Nanobody variants against [ribosomal protein bS18]-alanine N-acetyltransferase from Calditrichota

Target sequence: MSDRLTTRYMTVEDLDAVMEIERRVFIDPWSRKSYEFEIIENRYSLPLVLEYAGKIVGYAVVWQVYEEFHIASLAIAPEQQGRGWGKYLLETLLKLADNADYALLEVRPSNTRAIRMYEQFGFTRLGVRKRYYQNGEDALVMRKMLRKL

Starting nanobody, numbered sequentially rather than by an antibody scheme: QVQLVETGGGLVQPGGSLRLSCTASGFGFGFSDMNWVRQAPGKGLEWLSGINPNGSSTSYADSVKGRFTISRDNAKNTLYLQMNSLQPDDTAVYFCARSFFFLDNLDNLDDVYWGQGTQVTVSS

Modelled complex:
């Protein structure tokens, strides 16, 4: 029996587990219906789950639209954080970005741990979207160039 | 290839109205901040308005607030600017622009994609 991390596409049957993590990780969680839309309707969306020992321990939603690989959501269950699994998931996502010119994401400026991880992966800070989050916090926009010219 | 094509400009009398359109292709329009910017004869660029991807957040320069309305139709990949109460000093070439942020202070124009512009002339 393998005790390794694996990723796979998210299904509607995963949403009880996904929503349990979502509500614990985010101040302003996406709704179940939003995740259903990403799975069923959004043709640009690549929703993924991260599994360990048959259990969902994290997930991501990526939008691949023309030149942009947008990491729209990335989460690890709180009890599983600090084990390098966020880095594993991010690395896995970036391997899927072989036709994009750049990866893009938004992050709370207060989330210094995530910002440090993104910088370690070659993301640089582009600027700030003012009052982006529901609580009025700005979003830091970060970009990683992917395609060599 | 990112393409932005403005239409709807022309000659209008003072006090009149125009609606500009900007048709987008070659990028994820519904995932992008969009802007209207103008350039009057012999002057620099002036940012007019910005709108976020889903249209829920808009911003306006003081010079046009209350007279101009930005909107978008993501199903048609089209950005709009409704211009009311036009005056001669609104005469300019009007551009739509794709950016990562609103261009409200015109700093960091790197990575901005521009249309060709449409001429608006306000004259009796």
């Amino acid at each position: 029996m393998s005790d390794r991390l694996t990723t796979r596409y998210m299904t509607v049957e995963d949403l009880d587990a996904v929503m349990e993590i979502e509500r614990r990780v985010f101040i302003d969680p996406w709704s179940r219906k939003s995740y259903e839309f990403e799975i069923i309707e959004n043709r640009y969306s690549l929703p993924l789950v991260l599994e360990y020992a048959g259990k969902i321990v994290g997930y991501a939603v990526v939008w691949q639209v023309y030149e942009e690989f947008h990491i729209a959501s990335l989460a690890i269950a709180p009890e599983q954080q600090g084990r390098g699994w966020g880095k594993y998931l991010l690395e896995t996502l970036l391997k899927l970005a072989d036709n994009a010119d750049y990866a893009l994401l938004e992050v709370r400026p207060s989330n210094t741990r995530a910002i440090r991880m993104y910088e370690q992966f070659g993301f640089t800070r582009l600027g700030v979207r003012k009052r982006y989050y529901q609580n009025g916090e700005d979003a830091l926009v970060m970009r990683k160039m992917l395609r060599k010219l | 290839q990112v393409q932005l094509v403005e239409t709807g400009g022309g000659l209008v009398q003072p006090g009149g109205s125009l609606r500009l359109s900007c048709t987008a292709s070659g990028f994820g329009f519904g995932f992008s901040d969009m802007n209207w910017v103008r350039q009057a004869p012999g002057k620099g660029l002036e940012w007019l308005s910005g709108i976020n991807p889903n249209g829920s957040s808009t911003s306006y320069a003081d010079s046009v607030k209350g007279r101009f309305t930005i909107s978008r139709d993501n199903a048609k990949n089209t950005l709009y600017l409704q211009m009311n109460s036009l005056q001669p000093d609104d005469t300019a070439v009007y551009f739509c622009a794709r950016s990562f942020f609103f261009l409200d202070n015109l700093d960091n124009l790197d990575d901005v994609y521009w249309g060709q512009g449409t001429q608006v002339t306000v004259s009796s």

All structures and outcomes here were predicted by computation, and none was measured.

Step 1. F27K/F31I replaced two aromatic residues in the binder's CDR1: F27 grazed target Y66 and E67, while F31 rested against target Y44, W63 and V65. The pair was predicted to impair binding and was dropped. The variant could not be placed reliably on the target. Losing the F31 ring from its hydrophobic patch was a plausible cause, but the two effects could not be separated.

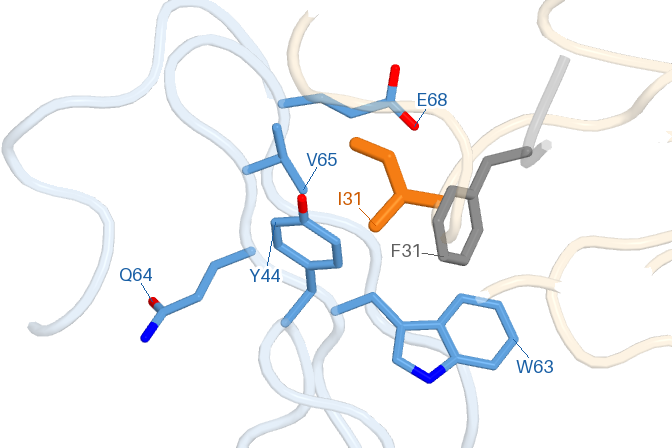
F31I is shown with the old side chain in gray, the new one in orange, and target residues including Y44, W63 and V65 in blue. The close-ups each come from a single predicted structure, whose polar contacts are dashed; the discussion ignores those that don't recur across predictions.

Step 2. G28R put a long, charged side chain on a CDR1 glycine that lay at the edge of target V65 and Y66. Predicted binding was reduced, and the starting design remained the parent sequence. No dependable complex emerged, perhaps because arginine crowded the site or restricted the loop's backbone.

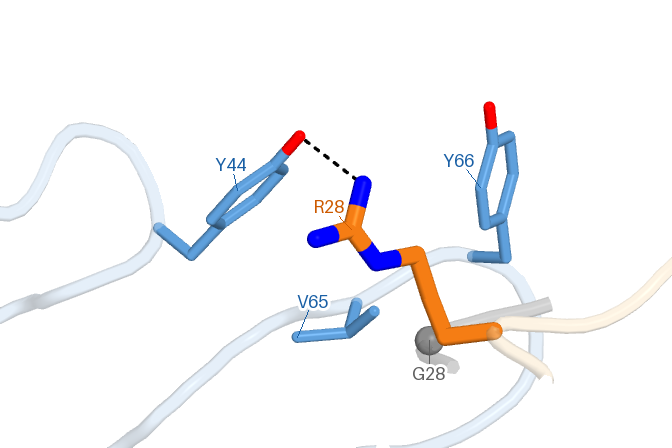
G28R is shown with target Y44, V65 and Y66.

Step 3. F102S exchanged a CDR3 phenylalanine that had no stable target contact for serine. The substitution was computed to be favorable and entered the parent sequence. S102 formed a main-chain hydrogen bond with target V128, made further hydrogen bonds to the backbone of V128 and K130, and lay against K130. Binder D104 also gained packing and a salt bridge with K130. A small polar residue probably let CDR3 settle along the target strand, where backbone groups were available for pairing.

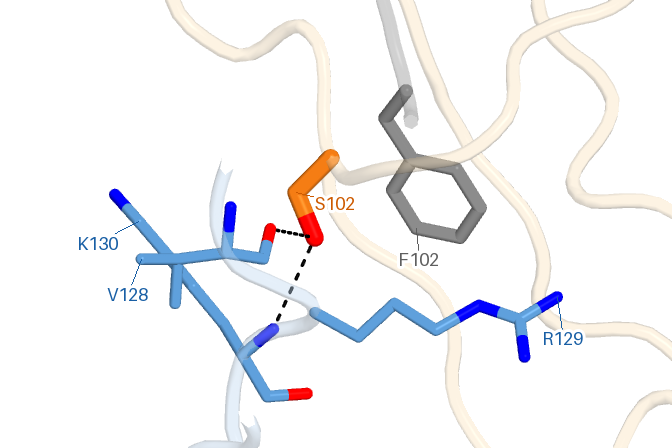
F102S is shown with target V128, R129 and K130.

Step 4. F31K/S102D placed charges at two binder positions: F31, which sat on target Y44, W63 and V65, and S102, which bonded to the target backbone at V128 and K130. The variant underperformed badly in silico and was discarded. Its binding mode was unresolved. Lysine may have suited the hydrophobic patch poorly, and aspartate could not donate a hydrogen bond as the serine hydroxyl could, so either might have contributed.

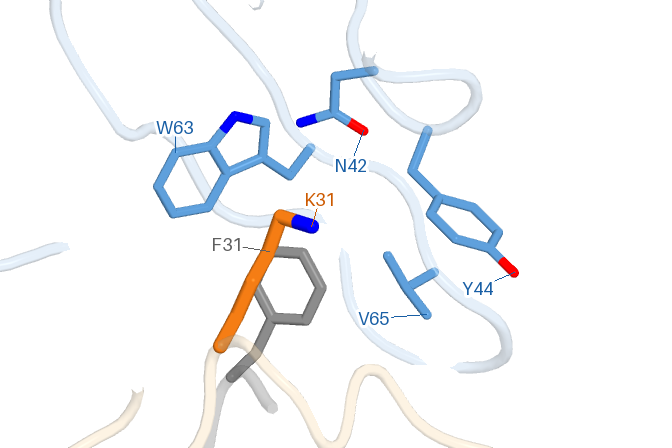
F31K is shown with target N42, Y44, W63 and V65.

Step 5. F100I altered the CDR3 residue nestled against target Y102, L104 and L126. Predicted binding was essentially unchanged, and the parent sequence kept F100. Isoleucine held on to target L104 and L126 but not Y102, while binder F101 shifted from target V128 to V141. A branched hydrophobic side chain apparently served about as well as a ring here.

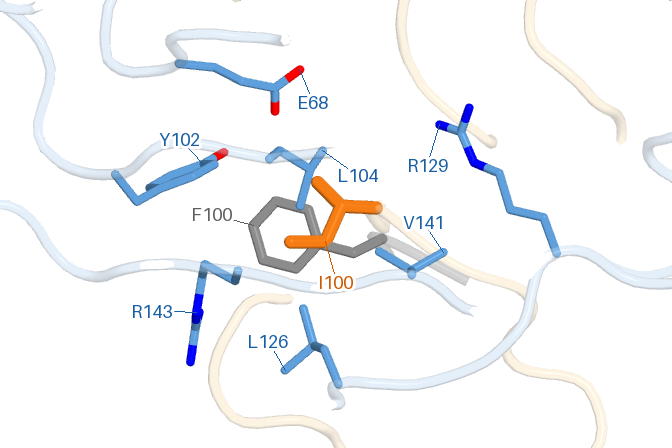
F100I is shown among target residues including Y102, L104, L126 and V141.

Step 6. S32F/F100L enlarged a CDR1 serine with no consistent target contact and removed the binder ring that met target Y102, L104 and L126. The combination was computed to be strongly unfavorable and was not kept. It gave no trustworthy pose. The tolerance of isoleucine at position 100 cast suspicion on the bulk of F32, although leucine's different shape could also have mattered.

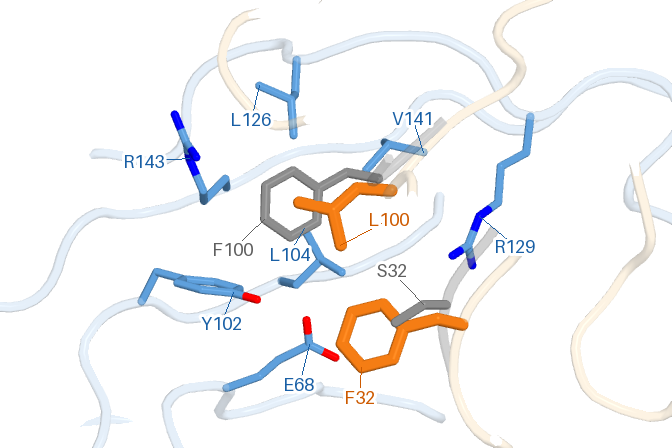
F100L and S32F are shown with target residues including Y102, L104 and L126.

Step 7. G28T added a branched side chain where the binder's glycine had brushed target V65 and Y66. It was predicted to impair binding, so glycine stayed. T28 leaned on V65 and its backbone hydrogen-bonded to target E67, but binder F31 lost contact with target Y44. The local gains seemed to come at the cost of how the rest of CDR1 was seated.

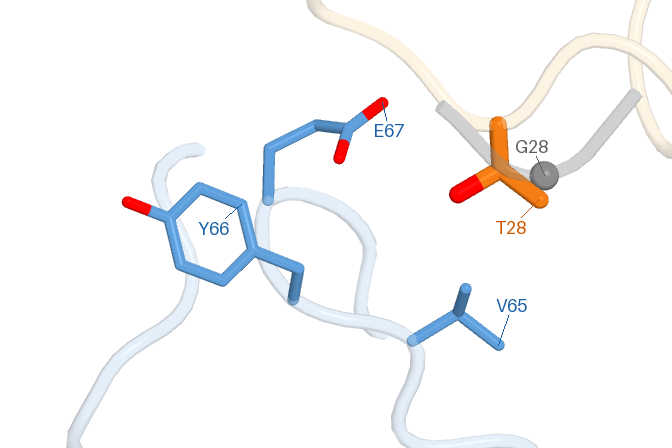
G28T is shown with target V65, Y66 and E67.

Step 8. S57N/D104E changed a CDR2 serine without a lasting target contact and lengthened the CDR3 aspartate that packed and paired with target K130. Predicted binding was improved, and both substitutions joined the parent sequence. E104 preserved the packing and salt bridge with K130, N57 just reached target K130 and R131, and binder D111 gained contact with target L126. Glutamate's extra reach may have suited this basic loop, but neither substitution was tested alone.

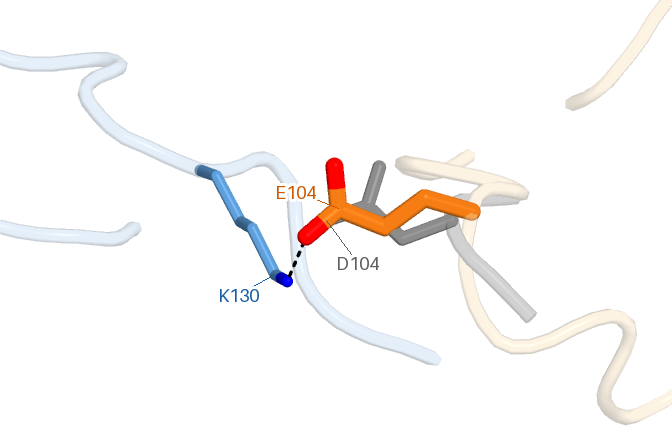
D104E is shown with target K130.

Step 9. F27R replaced the CDR1 phenylalanine that only skimmed target Y66 and E67. Predicted binding was sharply reduced, and F27 was retained. The variant had no well-defined placement, which the loss of such light contacts did not explain. F27 may instead have supported the shape of CDR1, a role that would also fit the earlier variant with lysine here.

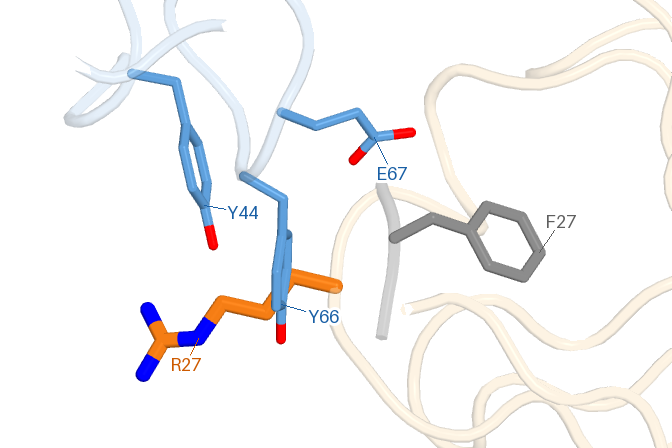
F27R is shown overlaid on the parent's pose, with target Y44, Y66 and E67.

Step 10. D33Y/N52Y introduced two tyrosines near target R129, which formed a salt bridge with binder D33 in CDR1 and lightly touched N52 in CDR2. The variant underperformed the parent sequence in silico and was set aside. Y33 made only marginal contact with R129, while Y52 hydrogen-bonded to the backbone of target K130 and packed against target Y132. Binder F100 gained a backbone hydrogen bond to R129, and binder D111 left target L126. The added contacts apparently did not make up for the lost charge pair.

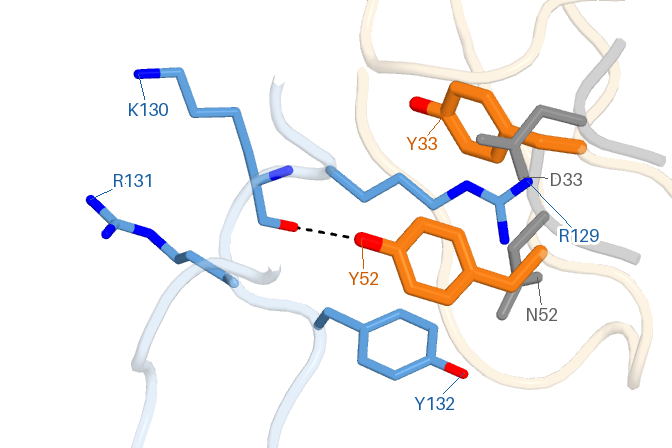
N52Y and D33Y are shown with target R129, K130, R131 and Y132.

Step 11. D33S/P53K removed the binder's acidic partner for target R129, along with a CDR2 proline that scarcely reached the same arginine. The pair was predicted to impair binding severely and was rejected. S33 only grazed R129, and K53 only grazed target W63. Binder F100 and D111 changed contacts as in step 10. The missing salt bridge was again a likely cause, possibly compounded by losing proline's rigidity or adding a positive charge near R129.

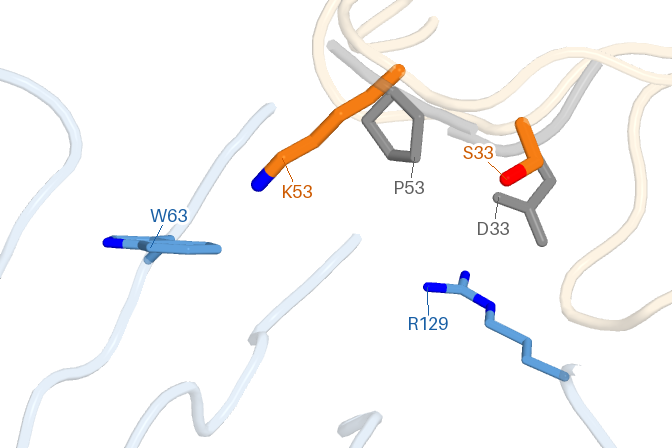
D33S and P53K are shown with target W63 and R129.

Step 12. G28N placed an amide on the binder glycine bordering target V65 and Y66. It was computed to be highly unfavorable and was not carried forward. N28 packed against V65, while binder F31 lost both target Y44 and V65. Asparagine appeared to displace the phenylalanine from part of its patch.

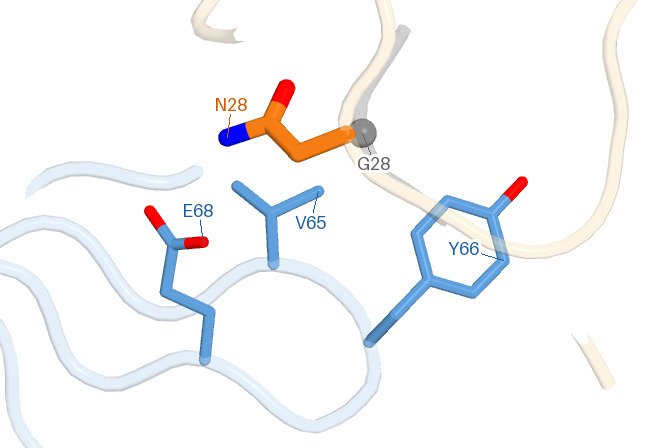
G28N is shown with target V65, Y66 and E68.

Step 13. G28A added just a methyl group to the same glycine beside target V65 and Y66. Predicted binding was reduced, leaving the parent sequence as it was. The A28 backbone hydrogen-bonded to target E67, and binder D111 lost its packing on target L126. Since even alanine carried a cost, the loop probably needed glycine's small size or backbone freedom.

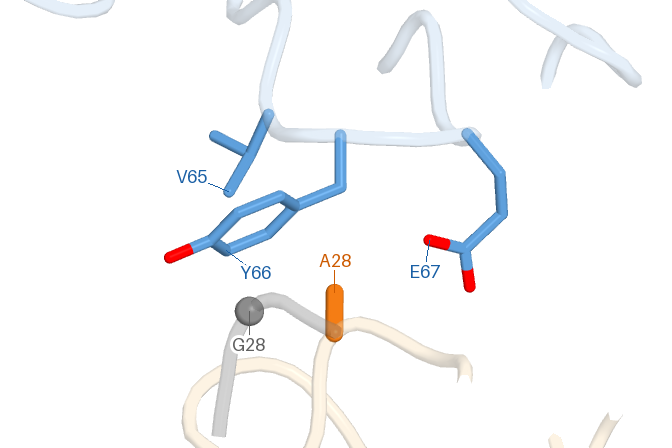
G28A is shown with target V65, Y66 and E67.

Step 14. D33Y, this time alone, replaced the binder aspartate paired with target R129. It underperformed by a wide margin in silico, and D33 stayed. Tyrosine lay against R129 without the salt bridge, and binder F100 and D111 again changed as in step 10. This supported a need for negative charge at position 33. It also suggested that N52Y had softened the loss in step 10, which had the same parent sequence.

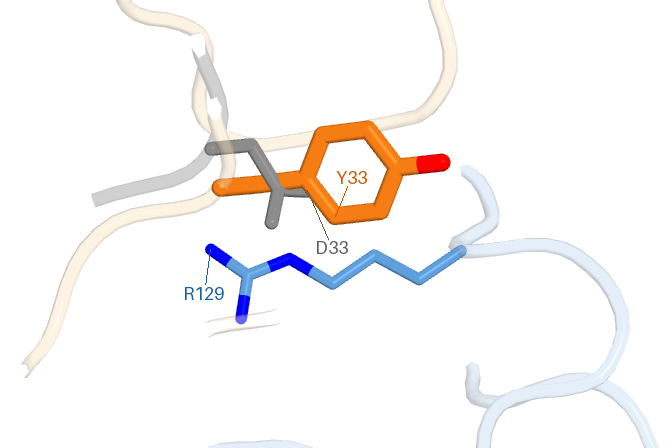
D33Y is shown with target R129.

Step 15. F101V shrank the CDR3 side chain lying across target L126, G127 and V128. It was predicted to improve binding and was kept. V101 retained those contacts and added target V141, although binder D111 no longer packed on L126. Compact, β-branched valine may have fitted this strand surface more closely, or favored an extended backbone next to binder S102.

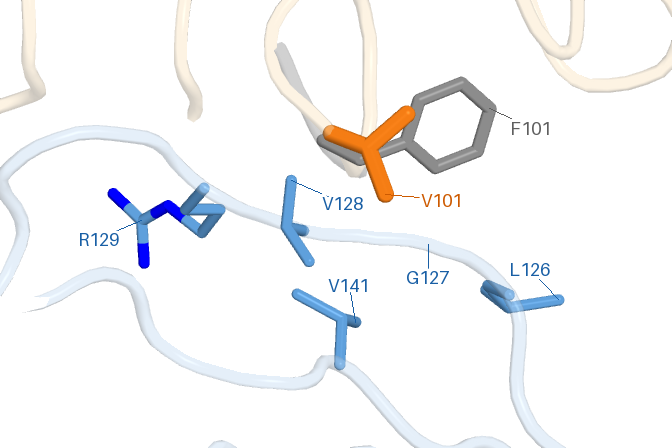
F101V is shown with target L126, G127, V128, R129 and V141.

The best design overall carried S57N/F101V/F102S/D104E. It far outperformed the starting nanobody in silico, and its interface was predicted with confidence.

Final sequence: QVQLVETGGGLVQPGGSLRLSCTASGFGFGFSDMNWVRQAPGKGLEWLSGINPNGSNTSYADSVKGRFTISRDNAKNTLYLQMNSLQPDDTAVYFCARSFVSLENLDNLDDVYWGQGTQVTVSS

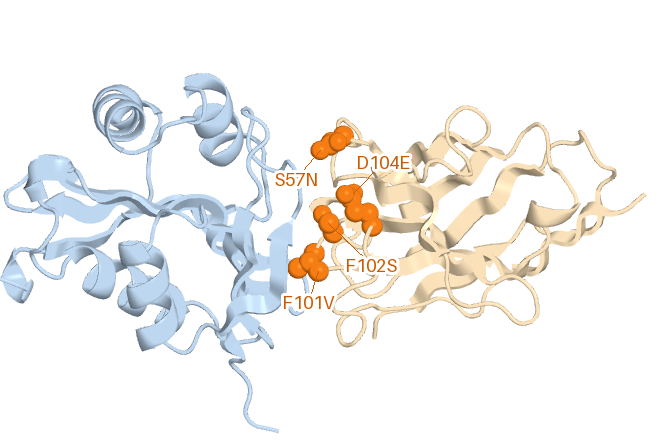
The whole final complex is shown with the target in pale blue, the binder in pale orange, and side chains that differ from the start as orange spheres.

In CDR3, the predictions favored a close fit along the target strand from L126 to R129. That meant a hydrophobic residue at binder position 100 (phenylalanine or isoleucine), valine over phenylalanine at 101, and a small hydrogen-bonding serine at 102. Binder N108 also bonded to the backbone of target L126 in the final model. In CDR1, the favored designs kept aromatic F31 on target Y44, W63 and V65, although F31 was only ever changed alongside another residue.

Complementary charges surrounded these contacts. Binder D33 paired with target R129, binder E104 with target K130 and R131, and binder D111 with target R143. Binder R98 paired with target E67 and E68 and hydrogen-bonded to target Y102. The evidence was strongest for D33, while R98 and D111 were never varied.

The predictions argued against removing the acid at binder position 33, placing a positive charge at 27, or giving position 28 a side chain. New contacts at 28 and 33 did not compensate for what was lost, so the favored course was to leave CDR1 intact and refine the fit of CDR3.